Biochemist: Which surface does this antibody Fv cover on its target, an acyl carrier protein from Actinomycetes?

The target sequence is: MANEKPSEAEILAGLAEIVEEVAGVEADEVTADKSFVDDLDIDSLSMVEIAVQAEDRFEVKIPDNELANLKTVGDAVSYVSKNA

The starting Fv is: VH: DVQLQESGPGLVKPSQSLSLTCTVTGYSITSERAINWIRQFPGNELEWMGYISRRGRTEYNPSLKSRISITRDTSKNQFFLQLNPVTTEDTATYYCARLGKKPFGPMYWGQGTLVTVSA VL: DIKMTQSPSLMSASPGEKVTMTCSASSSVSLVYWYQQKPRSSPKPWIYLNSKLASGVPARFSGSGSGTSYSLTISSMEAEDAATYYCQQLYYEPFTFGAGTKLEIK

Modelled complex:
């Protein structure tokens, strides 16, 4: 039970894997200061798919209004960490 | 196994260009991980210099941004570091390195090549 | 840039002693790696993703920490563990290293 919540390192690695699968961006590029749109060139349809896969993988809800606020990878790691 | 081998001239004069090659065996550049360049100074301090990603995107340490270029030749599984101009403060052992297969896996380093910058 | 401060810079331990060295970040980071380096050799992956052991690393090693404070622990010192250990954060670019902890055998 104590091991059910992922660490931020595990969340980052998992998000990086999802981003690579969905958008073709190499996981190694997916570091905390990268903007999904400006740095990783991820379009809005891919962002929705990434969010859906992140919700499933981490058992978290990411409503559309929250998704709009997740500009960087670090924002996403923080959100998932707080809400998983 | 993936292997990384650095090569290039061991001696460079100040104000000239340092050019190094990283040759990678055991995988394709276009299907694998970013290649990083890292250097170790004579006092053993380590500095991350930058990387080039699978898709060809580069990121550089801001301390080197005006002098550094990382490029690649995907047909030969080779990566290149250029640092121009150099000073004696650029004397270091230069490594290429990459993360393992999984996202943020272990970092595997080449054997390193010493570059001395001396008049 | 995030400064990584390793402590102590030099330490020694007798065989069988527990060893703990630390790596502190100037701001919170969530991703820290550790490397072992012996003289005339390149650094070897040792601990990645804060706490995972790289292939071939003995189970007496462990990594722990979060935020700004990370540590590498050897539960029982062996002569072969004498080396310099470096930490690196990979969370924010540039990916900065600590100055190293040199561990000697008594």
């Amino acid at each position: 039970m104590a091991n059910e919540k992922p660490s931020e390192a595990e969340i980052l690695a998992g998000l990086a894997e999802i981003v690579e699968e969905v958008a073709g961006v190499e996981a190694d590029e997916v570091t905390a200061d990268k903007s999904f749109v400006d740095d990783l060139d991820i379009d809005s349809l891919s962002m929705v798919e990434i969010a859906v896969q992140a919700e499933d993988r981490f058992e978290v809800k990411i409503p559309d209004n929250e998704l709009a606020n997740l500009k960087t990878v670090g924002d996403a790691v923080s959100y998932v960490s707080k809400n998983a | 196994d993936v292997q990384l081998q650095e090569s290039g001239p061991g001696l460079v004069k100040p104000s000239q260009s340092l050019s190094l090659t990283c040759t990678v065996t055991g995988y394709s550049i276009t299907s694998e991980r970013a290649i990083n360049w890292i250097r170790q100074f004579p006092g053993n301090e380590l500095e991350w210099m930058g990387y080039i990603s699978r898709r060809g995107r580069t990121e550089y340490n801001p301390s080197l941004k005006s002098r550094i270029s990382i490029t690649r030749d995907t047909s030969k599984n080779q990566f290149f570091l250029q640092l121009n101009p150099v000073t004696t403060e650029d004397t270091a052992t230069y490594y290429c390195a990459r993360l393992g297969k999984k996202p943020f896996g272990p970092m595997y380093w080449g054997q390193g090549t010493l570059v001395t910058v001396s008049a | 840039d995030i400064k990584m401060t390793q402590s102590p810079s030099l330490m020694s331990a007798s065989p069988g002693e527990k060893v703990t060295m630390t790596c502190s970040a100037s701001s919170s980071v969530s991703l820290v790696y550790w490397y072992q380096q012996k003289p005339r050799s390149s650094p070897k992956p040792w601990i990645y993703l804060n706490s995972k052991l790289a292939s071939g690393v003995p189970a007496r090693f462990s990594g722990s920490g979060s935020g700004t404070s990370y540590s590498l622990t050897i539960s029982s010192m062996e002569a072969e563990d004498a080396a310099t250990y470096y930490c690196q954060q990979l969370y924010y670019e540039p990916f900065t290293f600590g100055a190293g902890t040199k561990l000697e055998i008594k």

Structural biologist: A largely acidic stretch of helices and loops, from Glu8 to Asp41. All structures and binding effects here are computed, not measured. Binder residues carry H: or L: for the heavy or light chain, target residues have no prefix, and numbering is sequential along each chain. Each variant builds on the template, the best design so far.

Biochemist: Judge L:tyrosine 92 to glutamate: does binding drop?

Structural biologist: Yes, predicted binding drops sharply. Tyrosine rests against Ala32 and Asp33, while glutamate touches only Asp33. Lost packing and an acid beside an acid probably both hurt.

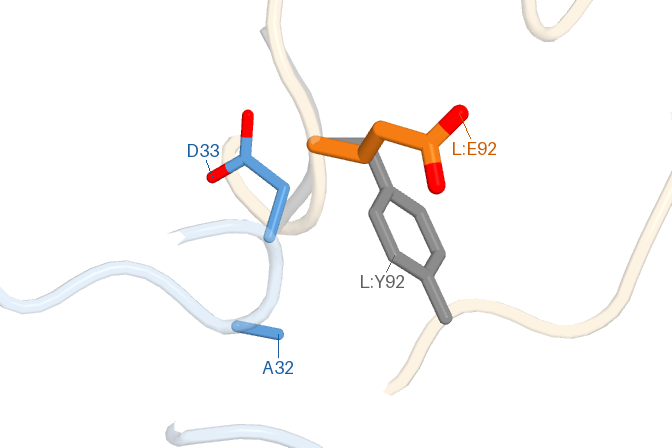
L:tyrosine 92 to glutamate, with the old side chain gray, the new orange, and target Ala32 and Asp33 blue. Dashes in these pictures mark polar contacts in a single prediction; the description keeps to bonds found in a majority of the models.

Biochemist: Do H:arginine 55 to tyrosine and H:glutamate 59 to proline render the binder less effective?

Structural biologist: Yes, far less, by prediction. H:Tyr55 lies along Gly24 to Glu26 but cannot replace arginine's salt bridges to Glu29 and Asp41. Proline gives up the Lys34 contact, so either mutation could be responsible.

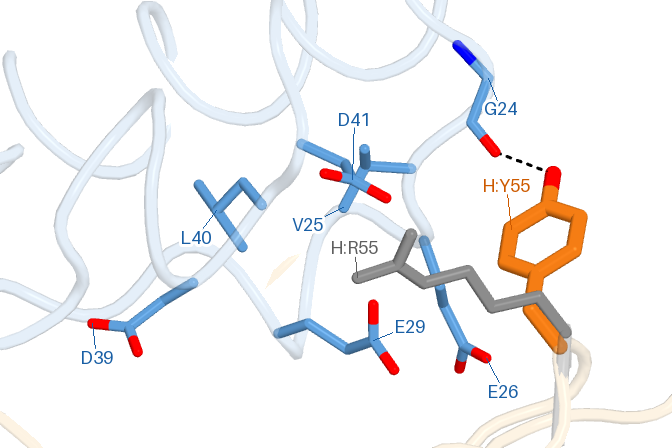
H:arginine 55 to tyrosine, with Gly24 to Glu26, Glu29 and Asp41.

Biochemist: Classify H:arginine 33 to tyrosine: affinity-enhancing, affinity-reducing or neutral?

Structural biologist: Strongly affinity-reducing, as modelled. Arginine pairs with Glu20, whereas uncharged tyrosine finds no lasting partner. Neighbouring H:Ala34 also loses its backbone hydrogen bond to Glu26.

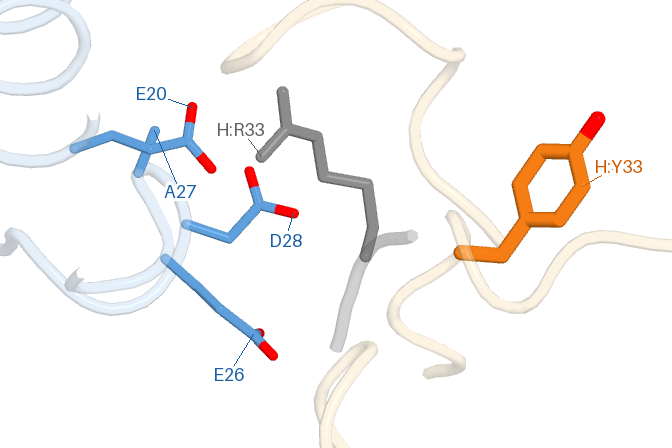
H:arginine 33 to tyrosine, with Glu20 and Glu26.

Biochemist: True or false: with H:serine 53 to glutamine and L:serine 30 to arginine, binding falls below the template's.

Structural biologist: True, it is predicted to fall far below. The serines hydrogen-bond to Glu29 and Glu8, respectively. Longer side chains may not fit, but this variant cannot be placed reliably on the target, so the cause is uncertain.

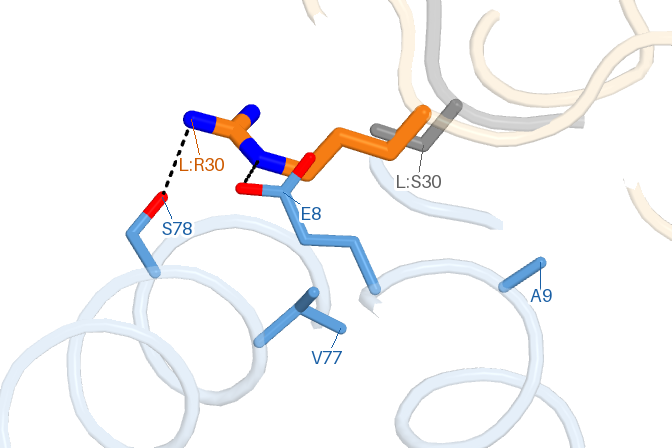
L:serine 30 to arginine, with Glu8, Ala9 and Val77.

Biochemist: Judge L:leucine 90 to arginine with L:tyrosine 91 to lysine: does binding drop?

Structural biologist: Yes, computed binding drops steeply. L:Lys91 keeps the backbone hydrogen bond with Ala32 and gains a salt bridge to Glu8, but loses the ring's packing against Leu12. Either residue at L:90 only grazes Thr31. The new charges may not repay the lost hydrophobic contact.

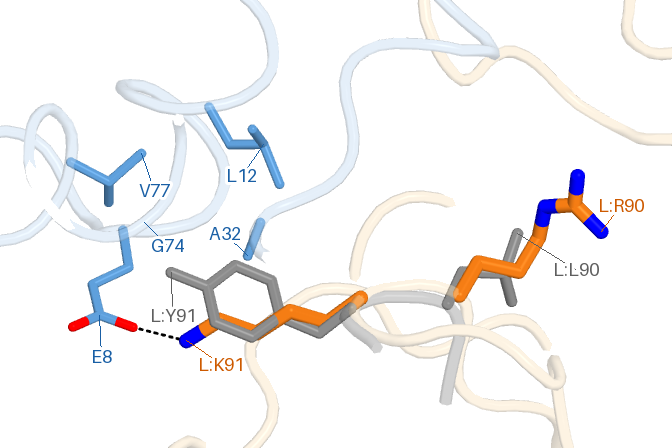
L:leucine 90 to arginine and L:tyrosine 91 to lysine, with Glu8, Leu12 and Ala32.

Biochemist: Does H:tyrosine 51 to glycine make the binder less effective?

Structural biologist: Yes, much less, in the prediction. The hydrogen bond to Lys34 disappears, and H:Arg55 loses contacts with Val25 and Asp39. Removing the ring may leave that binder loop less supported.

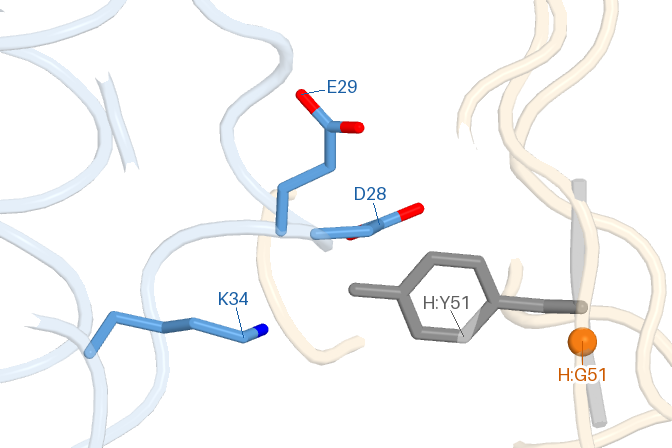
H:tyrosine 51 to glycine, with Asp28, Glu29 and Lys34.

Biochemist: How would you classify H:arginine 33 to histidine with L:asparagine 50 to aspartate?

Structural biologist: As greatly reducing predicted affinity. Histidine, shorter and mostly neutral, loses the Glu20 salt bridge, while L:50 merely brushes Ala9 before and after. I suspect the missing arginine, though the added acid may contribute.

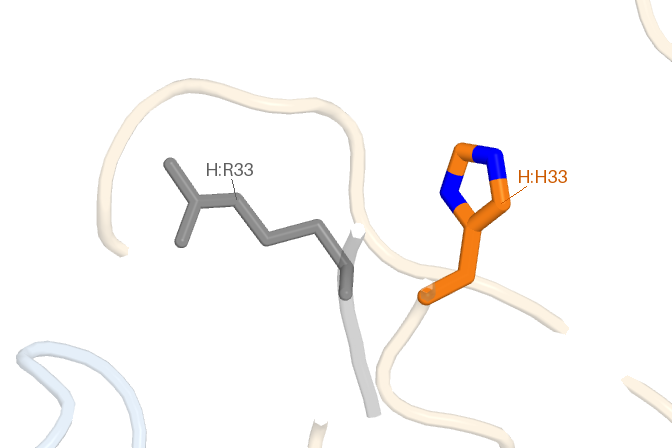
H:arginine 33 to histidine, with the old binder overlaid on the new pose.

Biochemist: True or false: H:lysine 102 to glutamate with L:phenylalanine 95 to tryptophan weakens binding.

Structural biologist: False; modelled binding improves, and this becomes the template. Tryptophan offers Thr31 a larger ring, and H:Phe104 gains contact with Asp28, although H:Arg55 lets go of Asp39 and Asp41. Neither residue at H:102 steadily touches the target. The contacts don't settle which mutation helps.

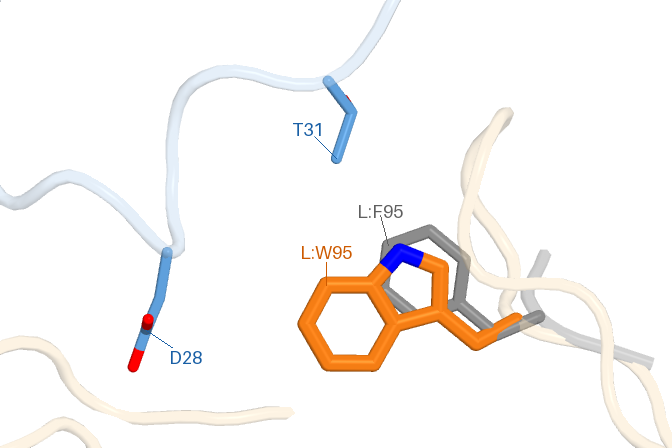
L:phenylalanine 95 to tryptophan, with Asp28 and Thr31.

Biochemist: Judge H:phenylalanine 104 to leucine: does binding drop?

Structural biologist: Yes, it is expected to drop. The ring spans Leu12, Ala16, Asp28, Val30 and Thr31. Leucine reaches only Leu12 and Ala13, probably leaving this patch underfilled.

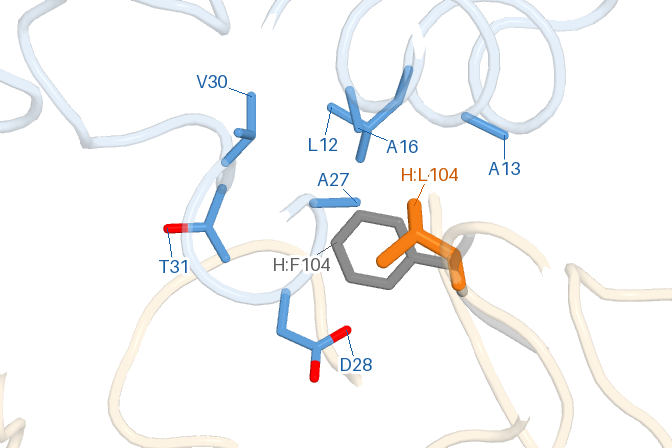
H:phenylalanine 104 to leucine, with Leu12, Ala13, Ala16 and Thr31.

Biochemist: Do H:arginine 55 to tyrosine and L:tyrosine 92 to alanine leave the binder less effective?

Structural biologist: Yes, less effective, as computed. H:Tyr55 trades the Glu29 salt bridge for more packing along Gly24 to Glu26, and little L:Ala92 misses Ala32. H:Phe104 and L:Tyr91 also slip off Leu12. Both mutations may share the blame.

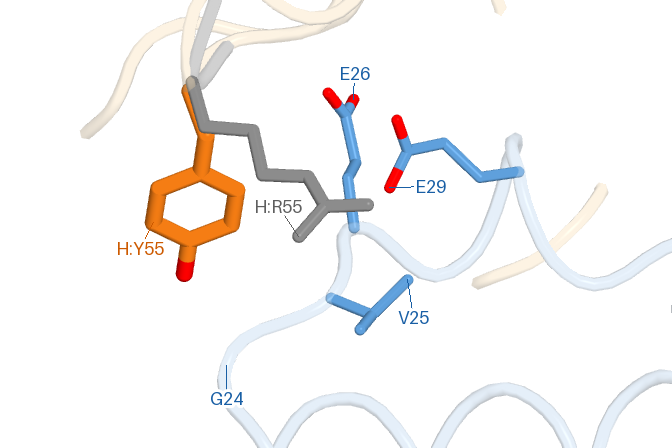
H:arginine 55 to tyrosine, with Gly24, Val25, Glu26 and Glu29.

Biochemist: Classify H:arginine 57 to asparagine: enhancing, reducing or neutral?

Structural biologist: About neutral for predicted affinity, so the template stays. A hydrogen bond to the Asp39 backbone gives way to one with Glu29, plausibly an even exchange.

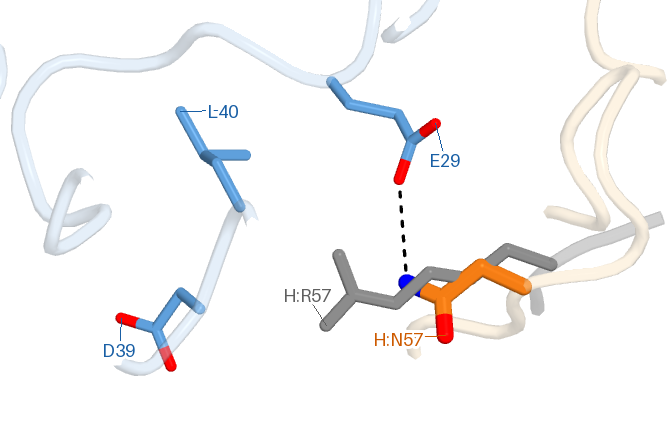
H:arginine 57 to asparagine, with Glu29 and Asp39.

Biochemist: True or false: with L:glutamate 93 to threonine, the Fv no longer binds as well as the template.

Structural biologist: False; it is predicted to bind better, and becomes the template. Glutamate forms a salt bridge with Lys34 but sits near negatively charged Asp33. Threonine hydrogen-bonds to both and keeps the backbone bond to Asp33, so relief of repulsion likely helps.

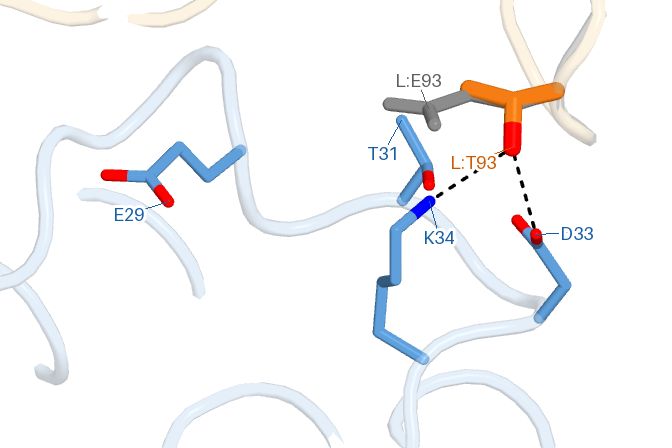
L:glutamate 93 to threonine, with Asp33 and Lys34.

Biochemist: Judge H:phenylalanine 104 to leucine on this template: does binding drop?

Structural biologist: Yes, modelled binding drops again. The ring's broad footprint shrinks to Leu12 and Ala13 and, as before, H:Pro103 loses its contact with Ala27.

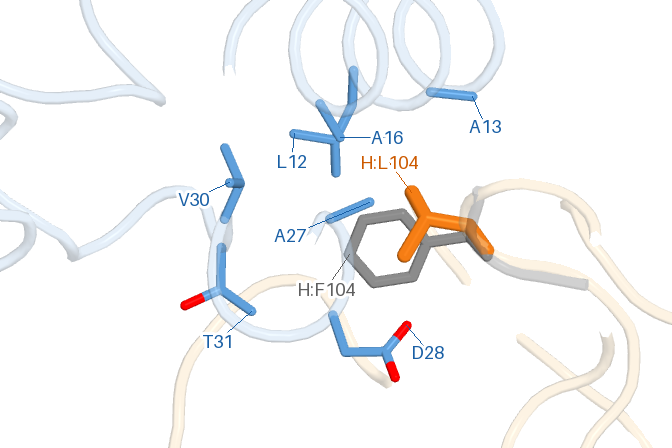
H:phenylalanine 104 to leucine, with Leu12, Ala13 and Ala27.

Biochemist: Do H:arginine 33 to serine and H:arginine 57 to glutamine render the binder less effective?

Structural biologist: Yes, the predicted loss is large. Serine abandons Glu20. In this template H:Arg57 forms salt bridges with Glu29 and Asp41, whereas glutamine hardly reaches Glu29. Removing two positive charges probably suits this acidic surface poorly.

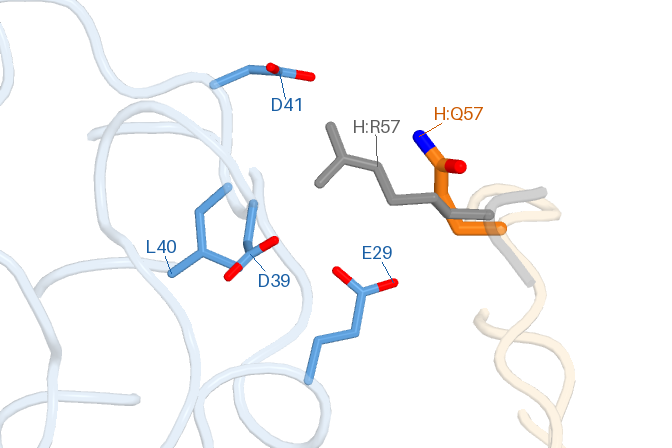
H:arginine 57 to glutamine, with Glu29, Asp39 and Asp41.

Biochemist: Classify H:leucine 99 to arginine with H:phenylalanine 104 to leucine.

Structural biologist: Affinity-enhancing, by prediction, and both enter the template. H:Arg99 keeps the packing against Asp28 and adds a salt bridge, while H:Asn36 gains a hydrogen bond to the same acid. H:Leu104 touches Leu12, Ala13 and Ala27. Since that leucine alone fares worse on the same template, the arginine probably drives the gain.

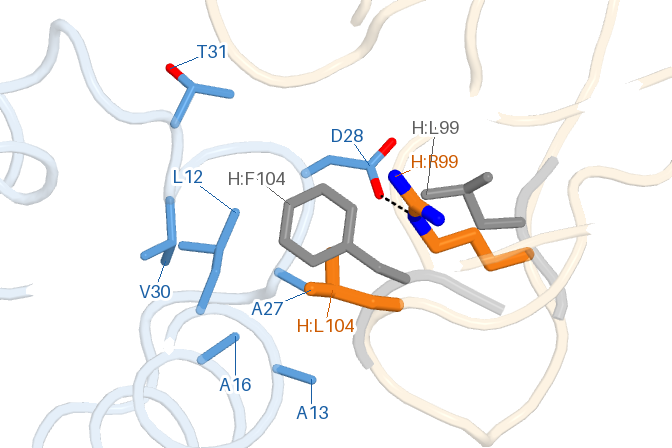
H:leucine 99 to arginine and H:phenylalanine 104 to leucine, with Leu12, Ala27 and Asp28.

Biochemist: True or false: H:arginine 33 to leucine with H:serine 53 to tyrosine weakens binding.

Structural biologist: True, computed binding is weaker. H:Tyr53 spreads over Glu26, Asp28 and Glu29 but lacks serine's hydrogen bond, and leucine cannot pair with Glu20. H:Ala34 and H:Asn36 lose hydrogen bonds too. Extra packing apparently fails to replace these polar contacts.

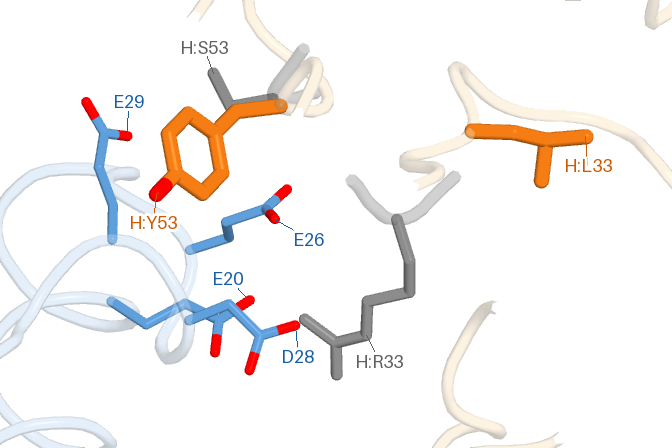
H:arginine 33 to leucine and H:serine 53 to tyrosine, with Glu20, Glu26, Asp28 and Glu29.

Biochemist: Which design comes out best?

Structural biologist: The one carrying H:Arg99, H:Glu102, H:Leu104, L:Thr93 and L:Trp95. It is predicted to bind far better than the start, with a confidently modelled interface.

Its sequence is: VH: DVQLQESGPGLVKPSQSLSLTCTVTGYSITSERAINWIRQFPGNELEWMGYISRRGRTEYNPSLKSRISITRDTSKNQFFLQLNPVTTEDTATYYCARRGKEPLGPMYWGQGTLVTVSA VL: DIKMTQSPSLMSASPGEKVTMTCSASSSVSLVYWYQQKPRSSPKPWIYLNSKLASGVPARFSGSGSGTSYSLTISSMEAEDAATYYCQQLYYTPWTFGAGTKLEIK

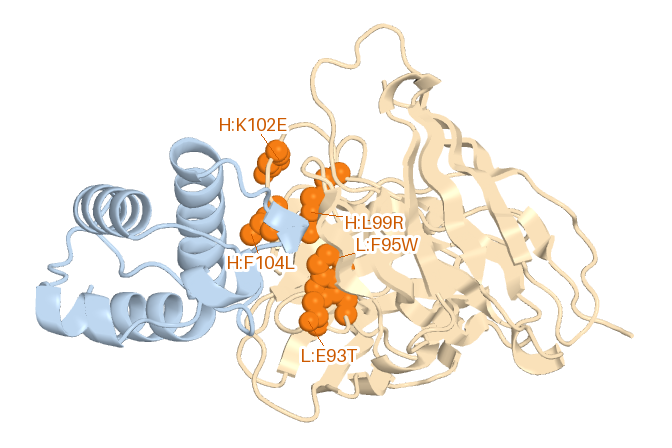
The final complex, with the target pale blue, the binder pale orange and mutated side chains as orange spheres.

Biochemist: So what does this target want from a binder?

Structural biologist: The predictions favor arginines facing its acids: H:Arg33 at Glu20, alongside the unvaried H:Arg54, then H:Arg55 at Glu29 and H:Arg99 at Asp28. H:57 tolerates asparagine, at least in one template. Beside Asp33 and Lys34, they prefer a neutral hydrogen bonder at L:93.

They also favor keeping rings at H:51 by Asp28 and Glu29, L:91 on Leu12, L:92 on Ala32 and L:95 on Thr31, and small serines at H:53 and L:30, although several of these change only in pairs. H:104 suits a hydrophobic residue, with phenylalanine ahead of leucine when compared alone.

They argue against replacing H:Arg33, putting an acid next to Asp33, stripping H:51 to glycine, or trading salt bridges and hydrogen bonds for bulk.